# Reading a nanobody interface on a phosphoribulokinase/uridine kinase domain

The surface considered here is a patch of strands and loops, with exposed nonpolar side chains at its center and charged ones around its rim. It belongs to a phosphoribulokinase/uridine kinase domain-containing protein from Bacteroidota, and the binder covering it is a 114-residue nanobody (VHH). All structures and outcomes below are computed, and none has been checked by experiment.

Target sequence: MEQHVKILALIGGSGSGKSTILNGLRKHFGERAAVLSLDNYYRPKSELPVDEHGETNFDLPQVINDVDLVRDIDTLRAGRPIALDTYTYNRDVMQSEKIIIAPAEWLVVEGLFAMAYPAMEERIDLLGYIDAPAEVRLQRRIERDGMERGYTEDEVRYQWRNHVRPADIAHIEPWKDKANVVVDNTDHWQAGLEALIAKMEDE

Starting nanobody: QVQLVESGGGLVQAGGSLRLSCAASGSISKIKNMGWYRQAPGKQRELVAAIDIDGKALYADSVKGRFTLSRDNAKNTVYLQMNSLKPEDTAVYYCNVFSGKPYWGQGTQVTVSS

A model of the two together, with the target as the first chain:
Amino acid sequence: MEQHVKILALIGGSGSGKSTILNGLRKHFGERAAVLSLDNYYRPKSELPVDEHGETNFDLPQVINDVDLVRDIDTLRAGRPIALDTYTYNRDVMQSEKIIIAPAEWLVVEGLFAMAYPAMEERIDLLGYIDAPAEVRLQRRIERDGMERGYTEDEVRYQWRNHVRPADIAHIEPWKDKANVVVDNTDHWQAGLEALIAKMEDE
Amino acid sequence: QVQLVESGGGLVQAGGSLRLSCAASGSISKIKNMGWYRQAPGKQRELVAAIDIDGKALYADSVKGRFTLSRDNAKNTVYLQMNSLKPEDTAVYYCNVFSGKPYWGQGTQVTVSS
């Protein structure tokens, strides 16, 4: 009975608060869990689709290099480490940094579109869905993107209506009814996190 | 019933060298991955280097070119040769092996004085 790397897919719409749950998993599991973020697999901006008004749409499954993602998952499942290039925004320097990830008991694959690829669906052991009402998530985006990124409320509402919500409906929300655990992150996320942890420990 | 025994840590001046070893013993199946993590005071534990069953090693950028990881499969032992040590390398170093599940050593202190 050889144990293998178990895979949790952690998804939820923009503004759902995946980072809160991910931080809780990191606290509980420590080095028993490795994390792969879809943010590290974005294709170059020049390859991304543009909507009818000339605005780049970052909220589609094709923005992720799913071939590289699946290859790295399979490497870790085989018990082999990976190297993953990332880069850091810095006002002074744009730098590429390499991280290495070793196999662990769990691999948490987190991102909006982690379940949008048939090859990924075939590989997961558990699906966690981080939920909050659409209006709550929109308000979180308005506040955060306005203060941190300089977007006006009108710009955030444009992106929400034209990019984010269509992607939610088409590619993210259909997975809620198929999730092994749904974590309500509207106000009181701790019980949902505990349920997710318990499910992972039982696997 | 798996034990990891780490050795080779200690105090060394900047520019010096140390060699860490970690031997896995007990009822352990084929070890797929071996490696070292480190944790400096007030910092998060970080993966330093990992080596797969075929001897292919990967290194964090902060140690690449200075550290060399090797393994002896007959002895279930991994070695970390640390050259050109810097004060920034000061940390507790933890051995990790993966054989269907992870196993951890208790840690060994490496201190690099300026």
């Amino acid at each position: 009975m050889e144990q293998h790397v178990k895979i949790l897919a952690l998804i939820g719409g923009s503004g759902s608060g995946k980072s809160t749950i991910l931080n809780g998993l990191r606290k509980h599991f420590g080095e028993r869990a490795a994390v792969l973020s879809l943010d590290n697999y974005y294709r170059p901006k020049s390859e991304l689709p543009v909507d009818e008004h000339g605005e780049t749409n970052f909220d589609l499954p094709q923005v992720i290099n799913d071939v590289d993602l699946v290859r790295d998952i399979d490497t870790l499942r085989a018990g082999r480490p990976i190297a993953l290039d990332t880069y850091t925004y810095n006002r002074d320097v744009m730098q590429s940094e390499k991280i290495i990830i070793a196999p662990a008991e769990w691999l948490v694959v987190e991102g909006l579109f982690a379940m949008a690829y048939p090859a990924m669906e075939e590989r997961i052991d558990l699906l966690g869905y981080i939920d909050a009402p659409a209006e709550v998530r929109l308000q979180r985006r308005i506040e955060r993107d306005g203060m941190e990124r300089g977007y006006t409320e009108d710009e955030v509402r444009y992106q929400w209506r034209n990019h984010v919500r269509p992607a939610d409906i088409a590619h993210i929300e259909p997975w809620k009814d198929k999730a092994n655990v749904v974590v309500d992150n509207t106000d009181h996320w701790q019980a949902g996190l505990e349920a997710l942890i318990a499910k992972m420990e039982d696997e | 019933q798996v034990q990891l025994v780490e050795s080779g840590g200690g105090l060394v001046q900047a520019g010096g060298s140390l060699r860490l070893s970690c031997a896995a013993s007990g009822s352990i199946s084929k070890i797929k991955n071996m490696g070292w993590y480190r944790q400096a005071p007030g910092k998060q534990r970080e993966l330093v280097a990992a080596i797969d069953i075929d001897g292919k090693a990967l290194y964090a950028d902060s140690v690449k070119g200075r550290f060399t990881l090797s393994r002896d499969n007959a002895k279930n032992t991994v070695y970390l040769q640390m050259n050109s040590l810097k004060p920034e390398d000061t940390a507790v170093y933890y051995c990790n092996v993966f054989s269907g599940k992870p196993y951890w050593g208790q840690g060994t202190q490496v201190t690099v004085s300026s």

Residues are numbered sequentially along each chain, not by an antibody convention. In the starting model, the nanobody's CDR2 lies over target R80 to A83, and its framework residue L47 rests on target I100, I101 and A102. CDR1 reaches target G79 and P103, while F98 of CDR3 sits against target V5, G79, P103 and A104.

Every substitution is made in the nanobody. Each variant is compared with the parent sequence, meaning the best design up to that point.

## 1. D54Y

Replacing D54 in CDR2 with tyrosine ranks far worse. The aspartate forms a salt bridge with target R80, whereas the variant has no reliable docked position. Tyrosine removes the charge and adds a large ring, and this variant alone cannot separate the two effects.

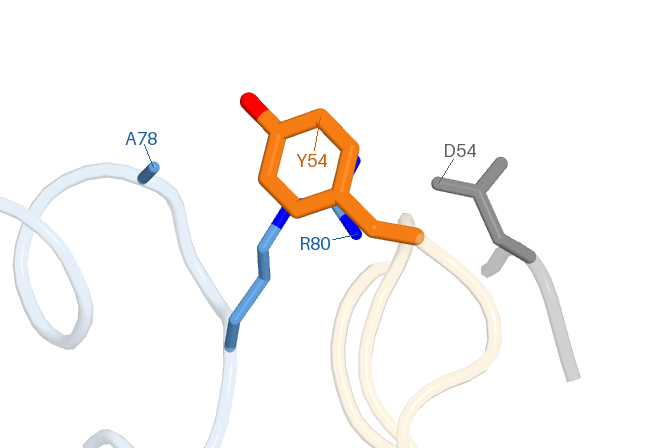
D54Y overlaid on the parent's pose near target A78 and R80, with the old side chain gray, the new one orange and target residues blue. In every panel, a dashed line is a polar contact in that particular model; the text follows the consensus of the predictions, so the two can differ.

## 2. D54Q

Glutamine at the same position is also computed to be strongly unfavorable, again without a dependable pose. Its amide can make hydrogen bonds but cannot balance the charge of target R80. Polarity alone appears insufficient, and D54 stays.

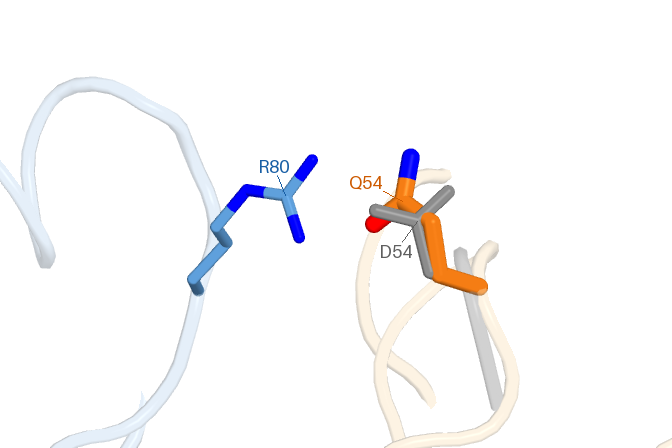
D54Q overlaid on the parent's pose beside target R80.

## 3. G100T

The CDR3 substitution G100T ranks better. Glycine only grazes target Q3 and H4, while threonine rests against H4 and makes a backbone hydrogen bond to it. This closer fit plausibly outweighs the loss of contact between nanobody Y37 and target E31. T100 enters the parent sequence.

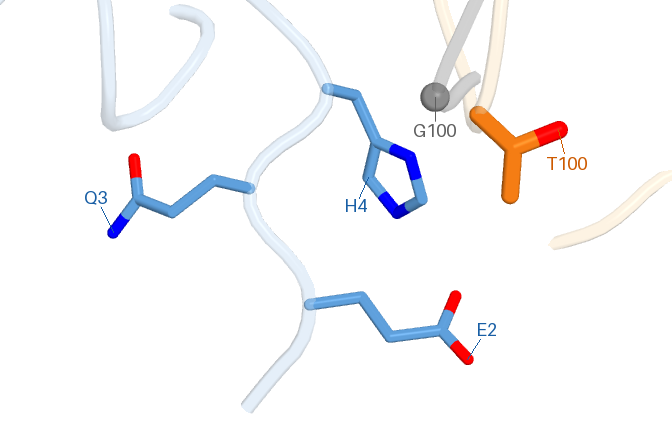
G100T with target E2, Q3 and H4.

## 4. T100I

Changing the new threonine to isoleucine ranks much worse. The packing and hydrogen bond at target H4 give way to an uncertain binding mode. Both side chains are β-branched, but isoleucine is larger and has no hydroxyl, which may suit this polar edge of the target poorly. Threonine is retained.

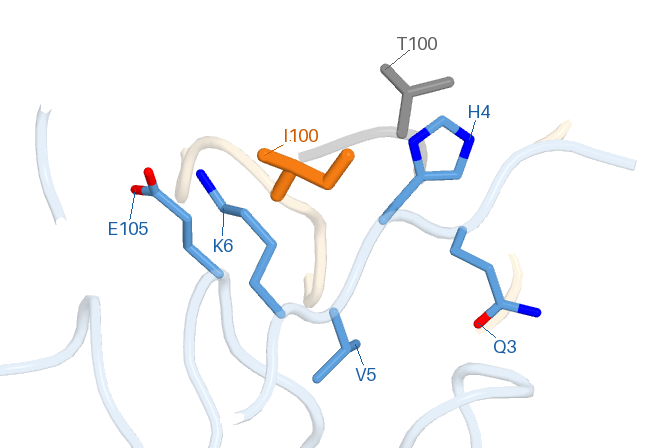
T100I overlaid on the parent's pose among target Q3, H4, V5, K6 and E105.

## 5. P102N

P102N, also in CDR3, is computed to be favorable and is carried forward. The proline has no consistent partner in the parent, whereas asparagine hydrogen-bonds to the backbone of target P103 and lies against target A104. Unlike proline, it can donate hydrogen bonds, a likely advantage beside an exposed loop.

Other contacts shift as well. Nanobody K101 now meets target E105, while nanobody R45 loses a salt bridge with target E31 and nanobody T100 loses its hydrogen bond to target H4. The ranking reflects the whole exchange.

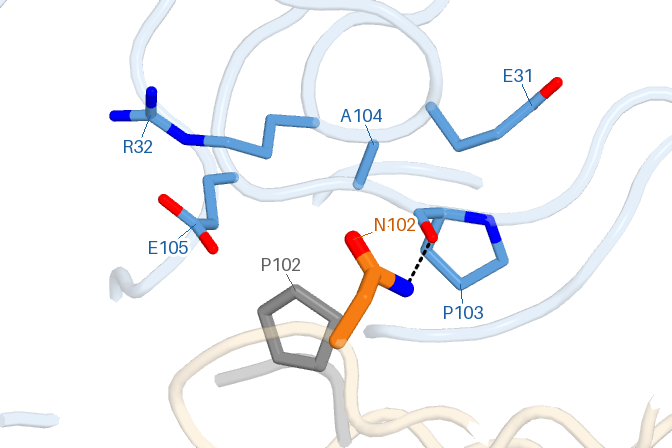
P102N with target E31, R32, P103, A104 and E105.

## 6. Y59W

Tryptophan in place of CDR2 residue Y59 ranks far below the parent sequence. The tyrosine makes only marginal contact with target I100, yet the variant cannot be placed with confidence. So faint a contact does not explain the result, although the larger ring might disturb the nanobody's own structure.

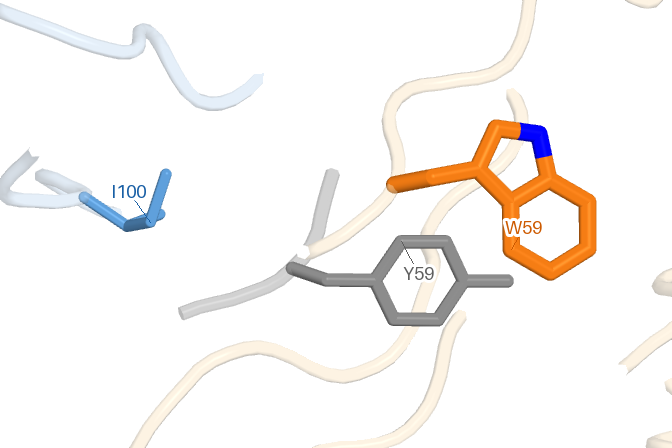
Y59W beside target I100.

## 7. L58N

At the neighboring CDR2 position, L58N is computed to be highly unfavorable. Leucine covers target P81, I82 and I100, and with asparagine no convincing complex emerges. The two side chains are similar in size, so the likely problem is a polar amide facing a nonpolar patch that offers it few hydrogen-bond partners.

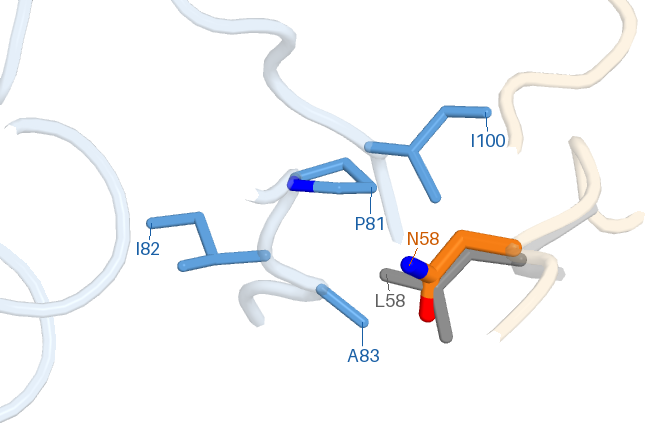
L58N overlaid on the parent's pose against target P81, I82, A83 and I100.

## 8. L58V

Valine at this position ranks better, and V58 joins the parent sequence. It keeps the contacts with target P81 and I100 but gives up I82, and nanobody K64 comes near the like-charged target K98. Neither change explains the gain. The comparison with asparagine does suggest that hydrophobic character matters more here than reach.

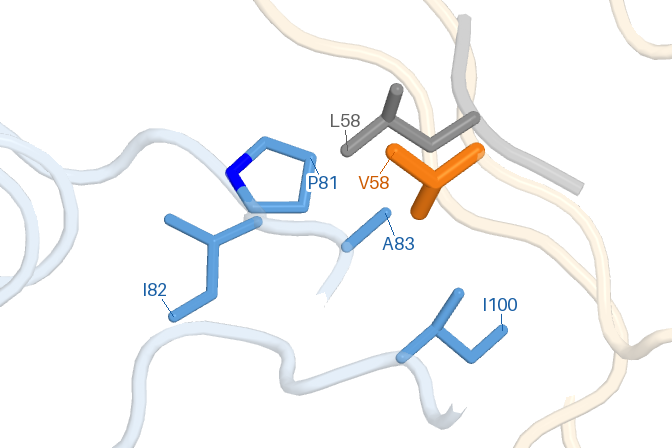
L58V against target P81, I82, A83 and I100.

## 9. D54G

Removing the side chain of D54 ranks far worse. Glycine cannot make the salt bridge to target R80, and the pose becomes unreliable. Large, medium and minimal neutral replacements have now fared alike, which points to the missing negative charge as the common cause.

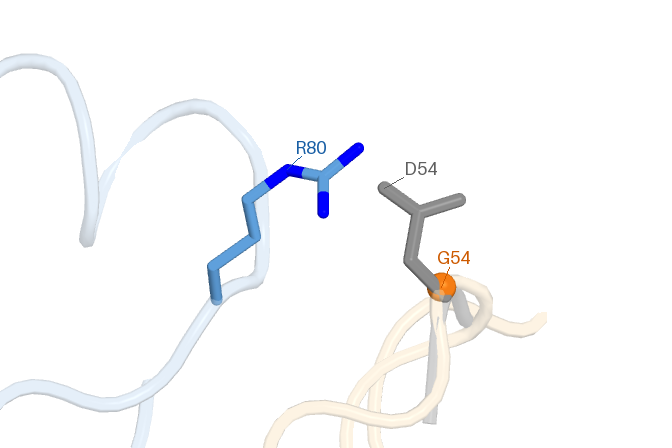
D54G overlaid on the parent's pose beside target R80.

## 10. K32F

In CDR1, K32F is computed to be strongly unfavorable. The parent's lysine lies against target G79 and forms a salt bridge with target E2, while the variant has no well-defined placement. A rigid, uncharged ring is probably a poor substitute for a flexible chain that offers both packing and charge. K32 stays.

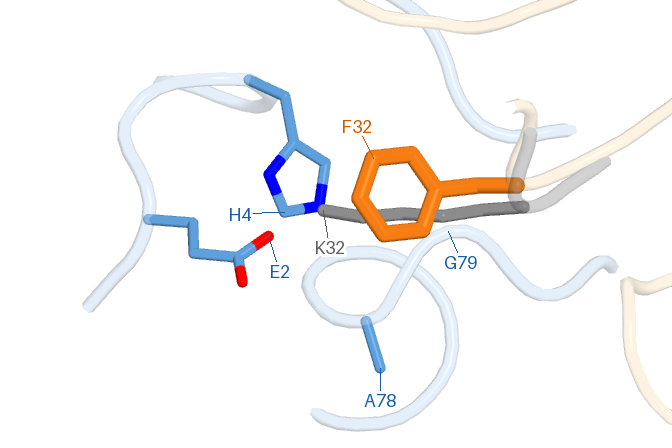
K32F with target E2, H4, A78 and G79.

## 11. N33T

The adjacent CDR1 substitution N33T ranks better. Asparagine touches target P103, and threonine keeps that contact, adds target P81 and hydrogen-bonds to the backbone of target G79. With a hydroxyl and a methyl group on one short side chain, it seems well matched to a site where exposed backbone lies beside proline rings. The parent sequence takes T33.

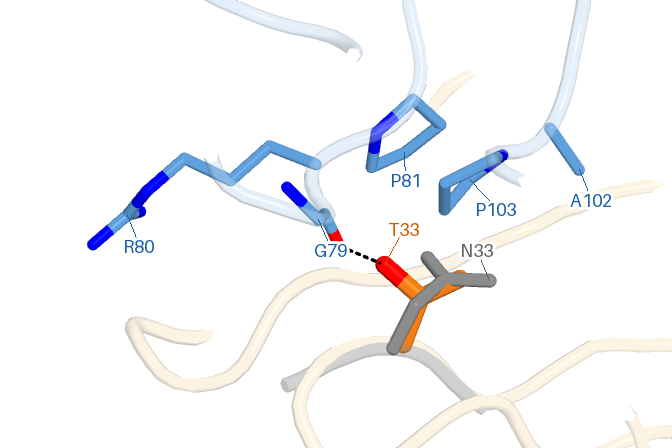
N33T with target G79, R80, P81, A102 and P103.

## 12. T100S

Serine at CDR3 position 100 ranks about level with the parent sequence, so threonine remains. By this stage T100 only brushes target E105, and serine instead leans on target Q3. Together with the isoleucine result, this suggests a peripheral site that accepts a small polar residue without needing one particular contact.

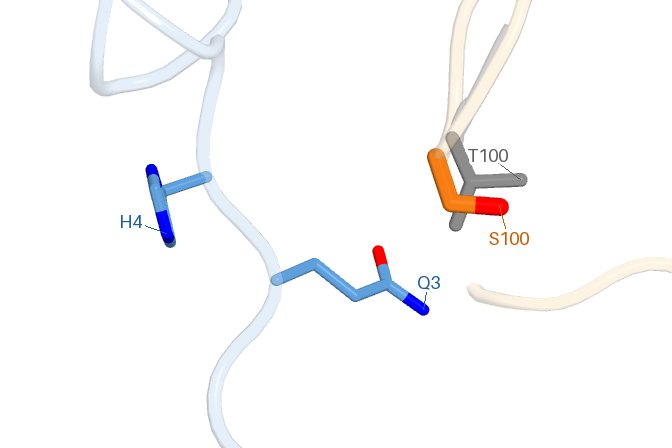
T100S with target Q3 and H4.

## 13. I51D

I51D in CDR2 ranks much worse. The isoleucine hardly reaches target P81, yet aspartate leaves the complex without a trustworthy pose. The contacts offer little explanation. This position commonly faces the core of a nanobody, so a buried charge may unsettle the loop that presents D52 and D54.

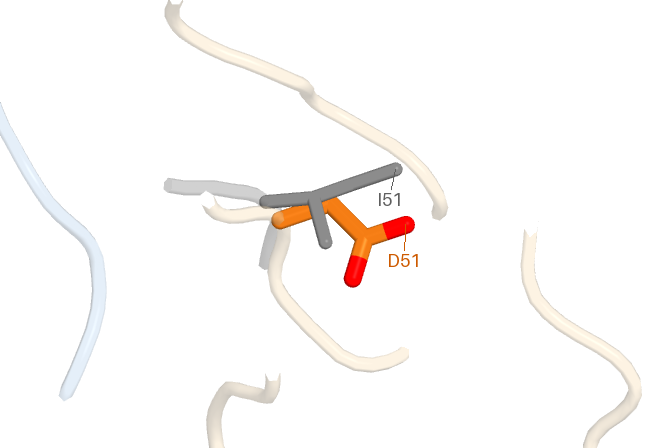
I51D, with no target residue close enough to be drawn.

## 14. T33D

Aspartate at CDR1 position 33 is computed to be highly unfavorable, and T33 is kept. Threonine's hydrogen bond to target G79 and its packing on target P81 and P103 give way to an unresolved pose. Asparagine, of nearly the same shape as aspartate, is tolerated here, so the likely cost is burying a charge against prolines and backbone.

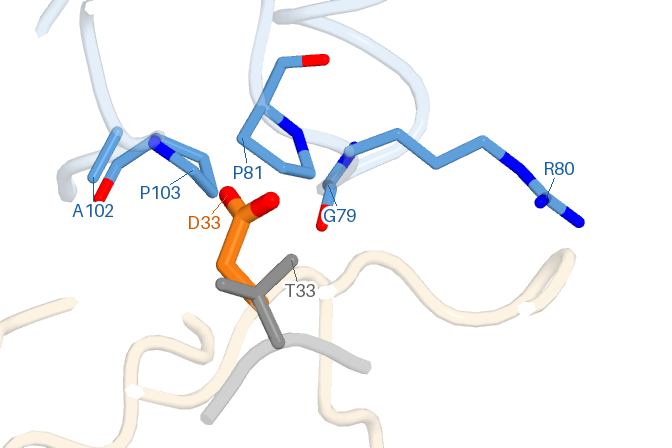
T33D overlaid on the parent's pose among target G79, R80, P81, A102 and P103.

## 15. V58L

Restoring leucine at CDR2 position 58 is computed to be roughly neutral, and valine stays. Valine now touches target P81, A83 and I100, and leucine adds I82 to no evident benefit. The earlier advantage of valine does not recur with T33 present, so the firmer lesson is that either aliphatic residue can serve.

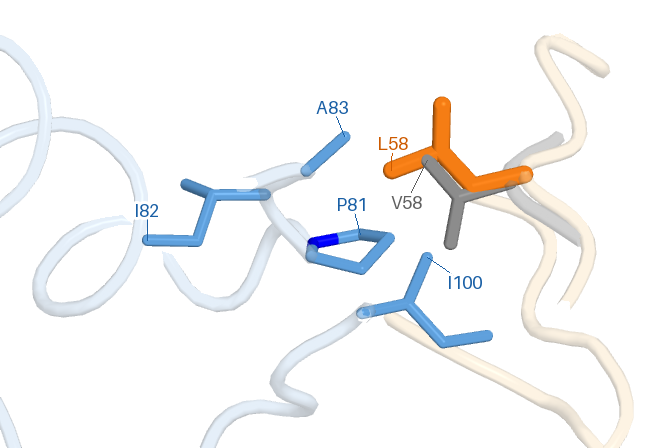
V58L against target P81, I82, A83 and I100.

## 16. I53L

I53L in CDR2 leaves the ranking essentially unchanged and is not adopted. Isoleucine just skims target R80, and leucine has no persistent contact. Although it lies between the two aspartates that engage R80, this side chain appears to contribute little directly.

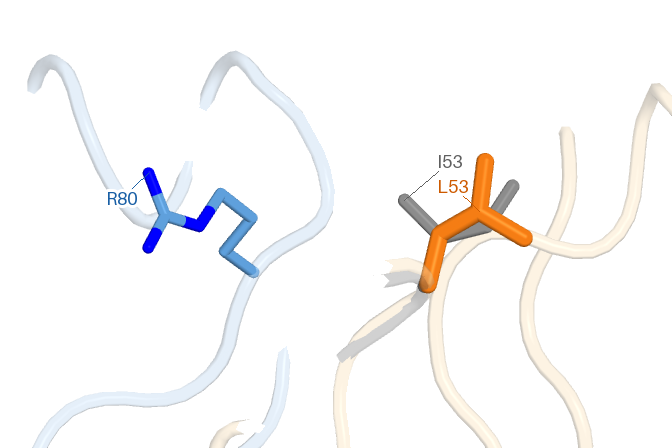
I53L near target R80.

## 17. A50Q

Enlarging CDR2 residue A50 to glutamine ranks far worse. The alanine methyl group sits against target P81, and the variant does not settle into a credible pose. There is probably too little room for a long polar side chain in this central, nonpolar part of the interface.

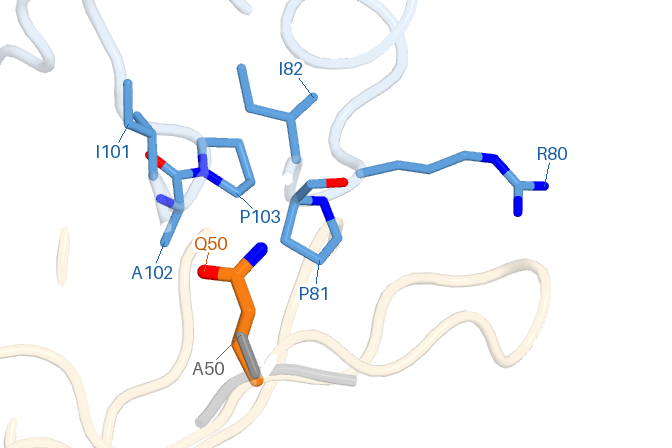
A50Q overlaid on the parent's pose among target R80, P81, I82, I101, A102 and P103.

## 18. D52E

D52E in CDR2 is computed to be strongly unfavorable. Aspartate lies against target R80 and forms a salt bridge with it. The variant docks differently, with glutamate touching target P44 and S46 and hydrogen-bonding to S46, including its backbone. Those contacts belong to a much lower-ranked pose. Since the charge is conserved, the original site appears sensitive to a single extra methylene group, and D52 is retained.

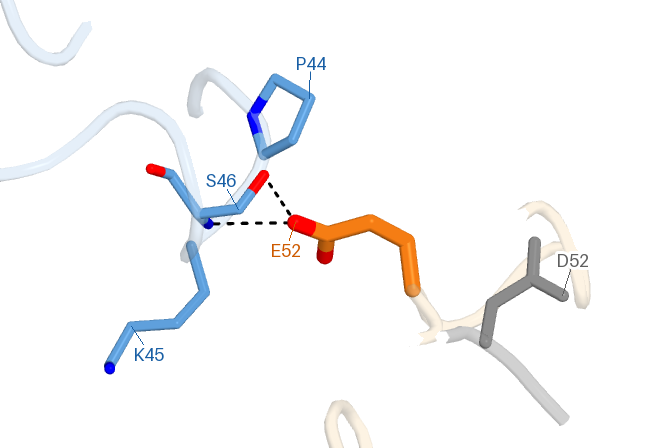
D52E with target P44, K45 and S46, the parent nanobody overlaid on the new pose.

## The resulting design

The best design is N33T/L58V/G100T/P102N. It ranks far better than the starting nanobody, and its interface is predicted with confidence.

Final sequence: QVQLVESGGGLVQAGGSLRLSCAASGSISKIKTMGWYRQAPGKQRELVAAIDIDGKAVYADSVKGRFTLSRDNAKNTVYLQMNSLKPEDTAVYYCNVFSTKNYWGQGTQVTVSS

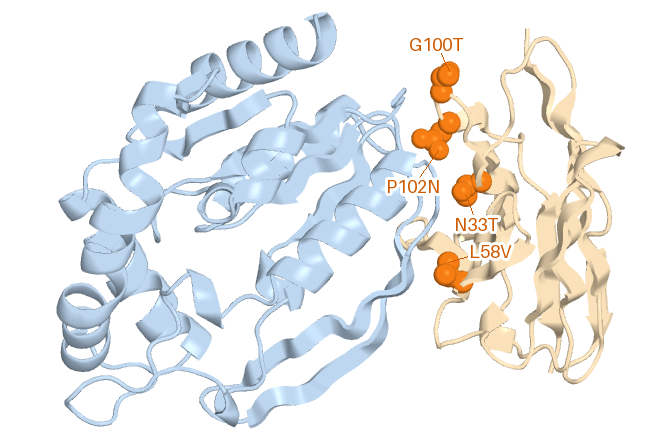
The final complex, with the target pale blue, the nanobody pale orange and the side chains that differ from the start shown as orange spheres.

## What this target asks of a binder

The predictions favor a binder built around the target's G79–R80–P81 loop. Target R80 is best met by aspartates at nanobody positions 52 and 54, with length apparently important at 52 and charge at 54. Target P81 and I100 call for compact nonpolar partners: alanine at nanobody position 50 and valine or leucine at 58. Nanobody L47 and F98 extend this packing across target I100 to A104 in the models, although neither is varied here.

Exposed target backbone favors short, neutral hydrogen-bonding residues, with nanobody T33 at target G79 and nanobody N102 at target P103. At the rim, the predictions support lysine at nanobody position 32 and threonine or serine at 100.

The changes to avoid are a neutral residue at nanobody position 54, glutamate at 52, a polar amide at 50 or 58, aspartate at 33 or 51, and added hydrophobic bulk at 32, 59 or 100. Positions 51 and 59 also show that a residue with almost no target contact is not necessarily free to change.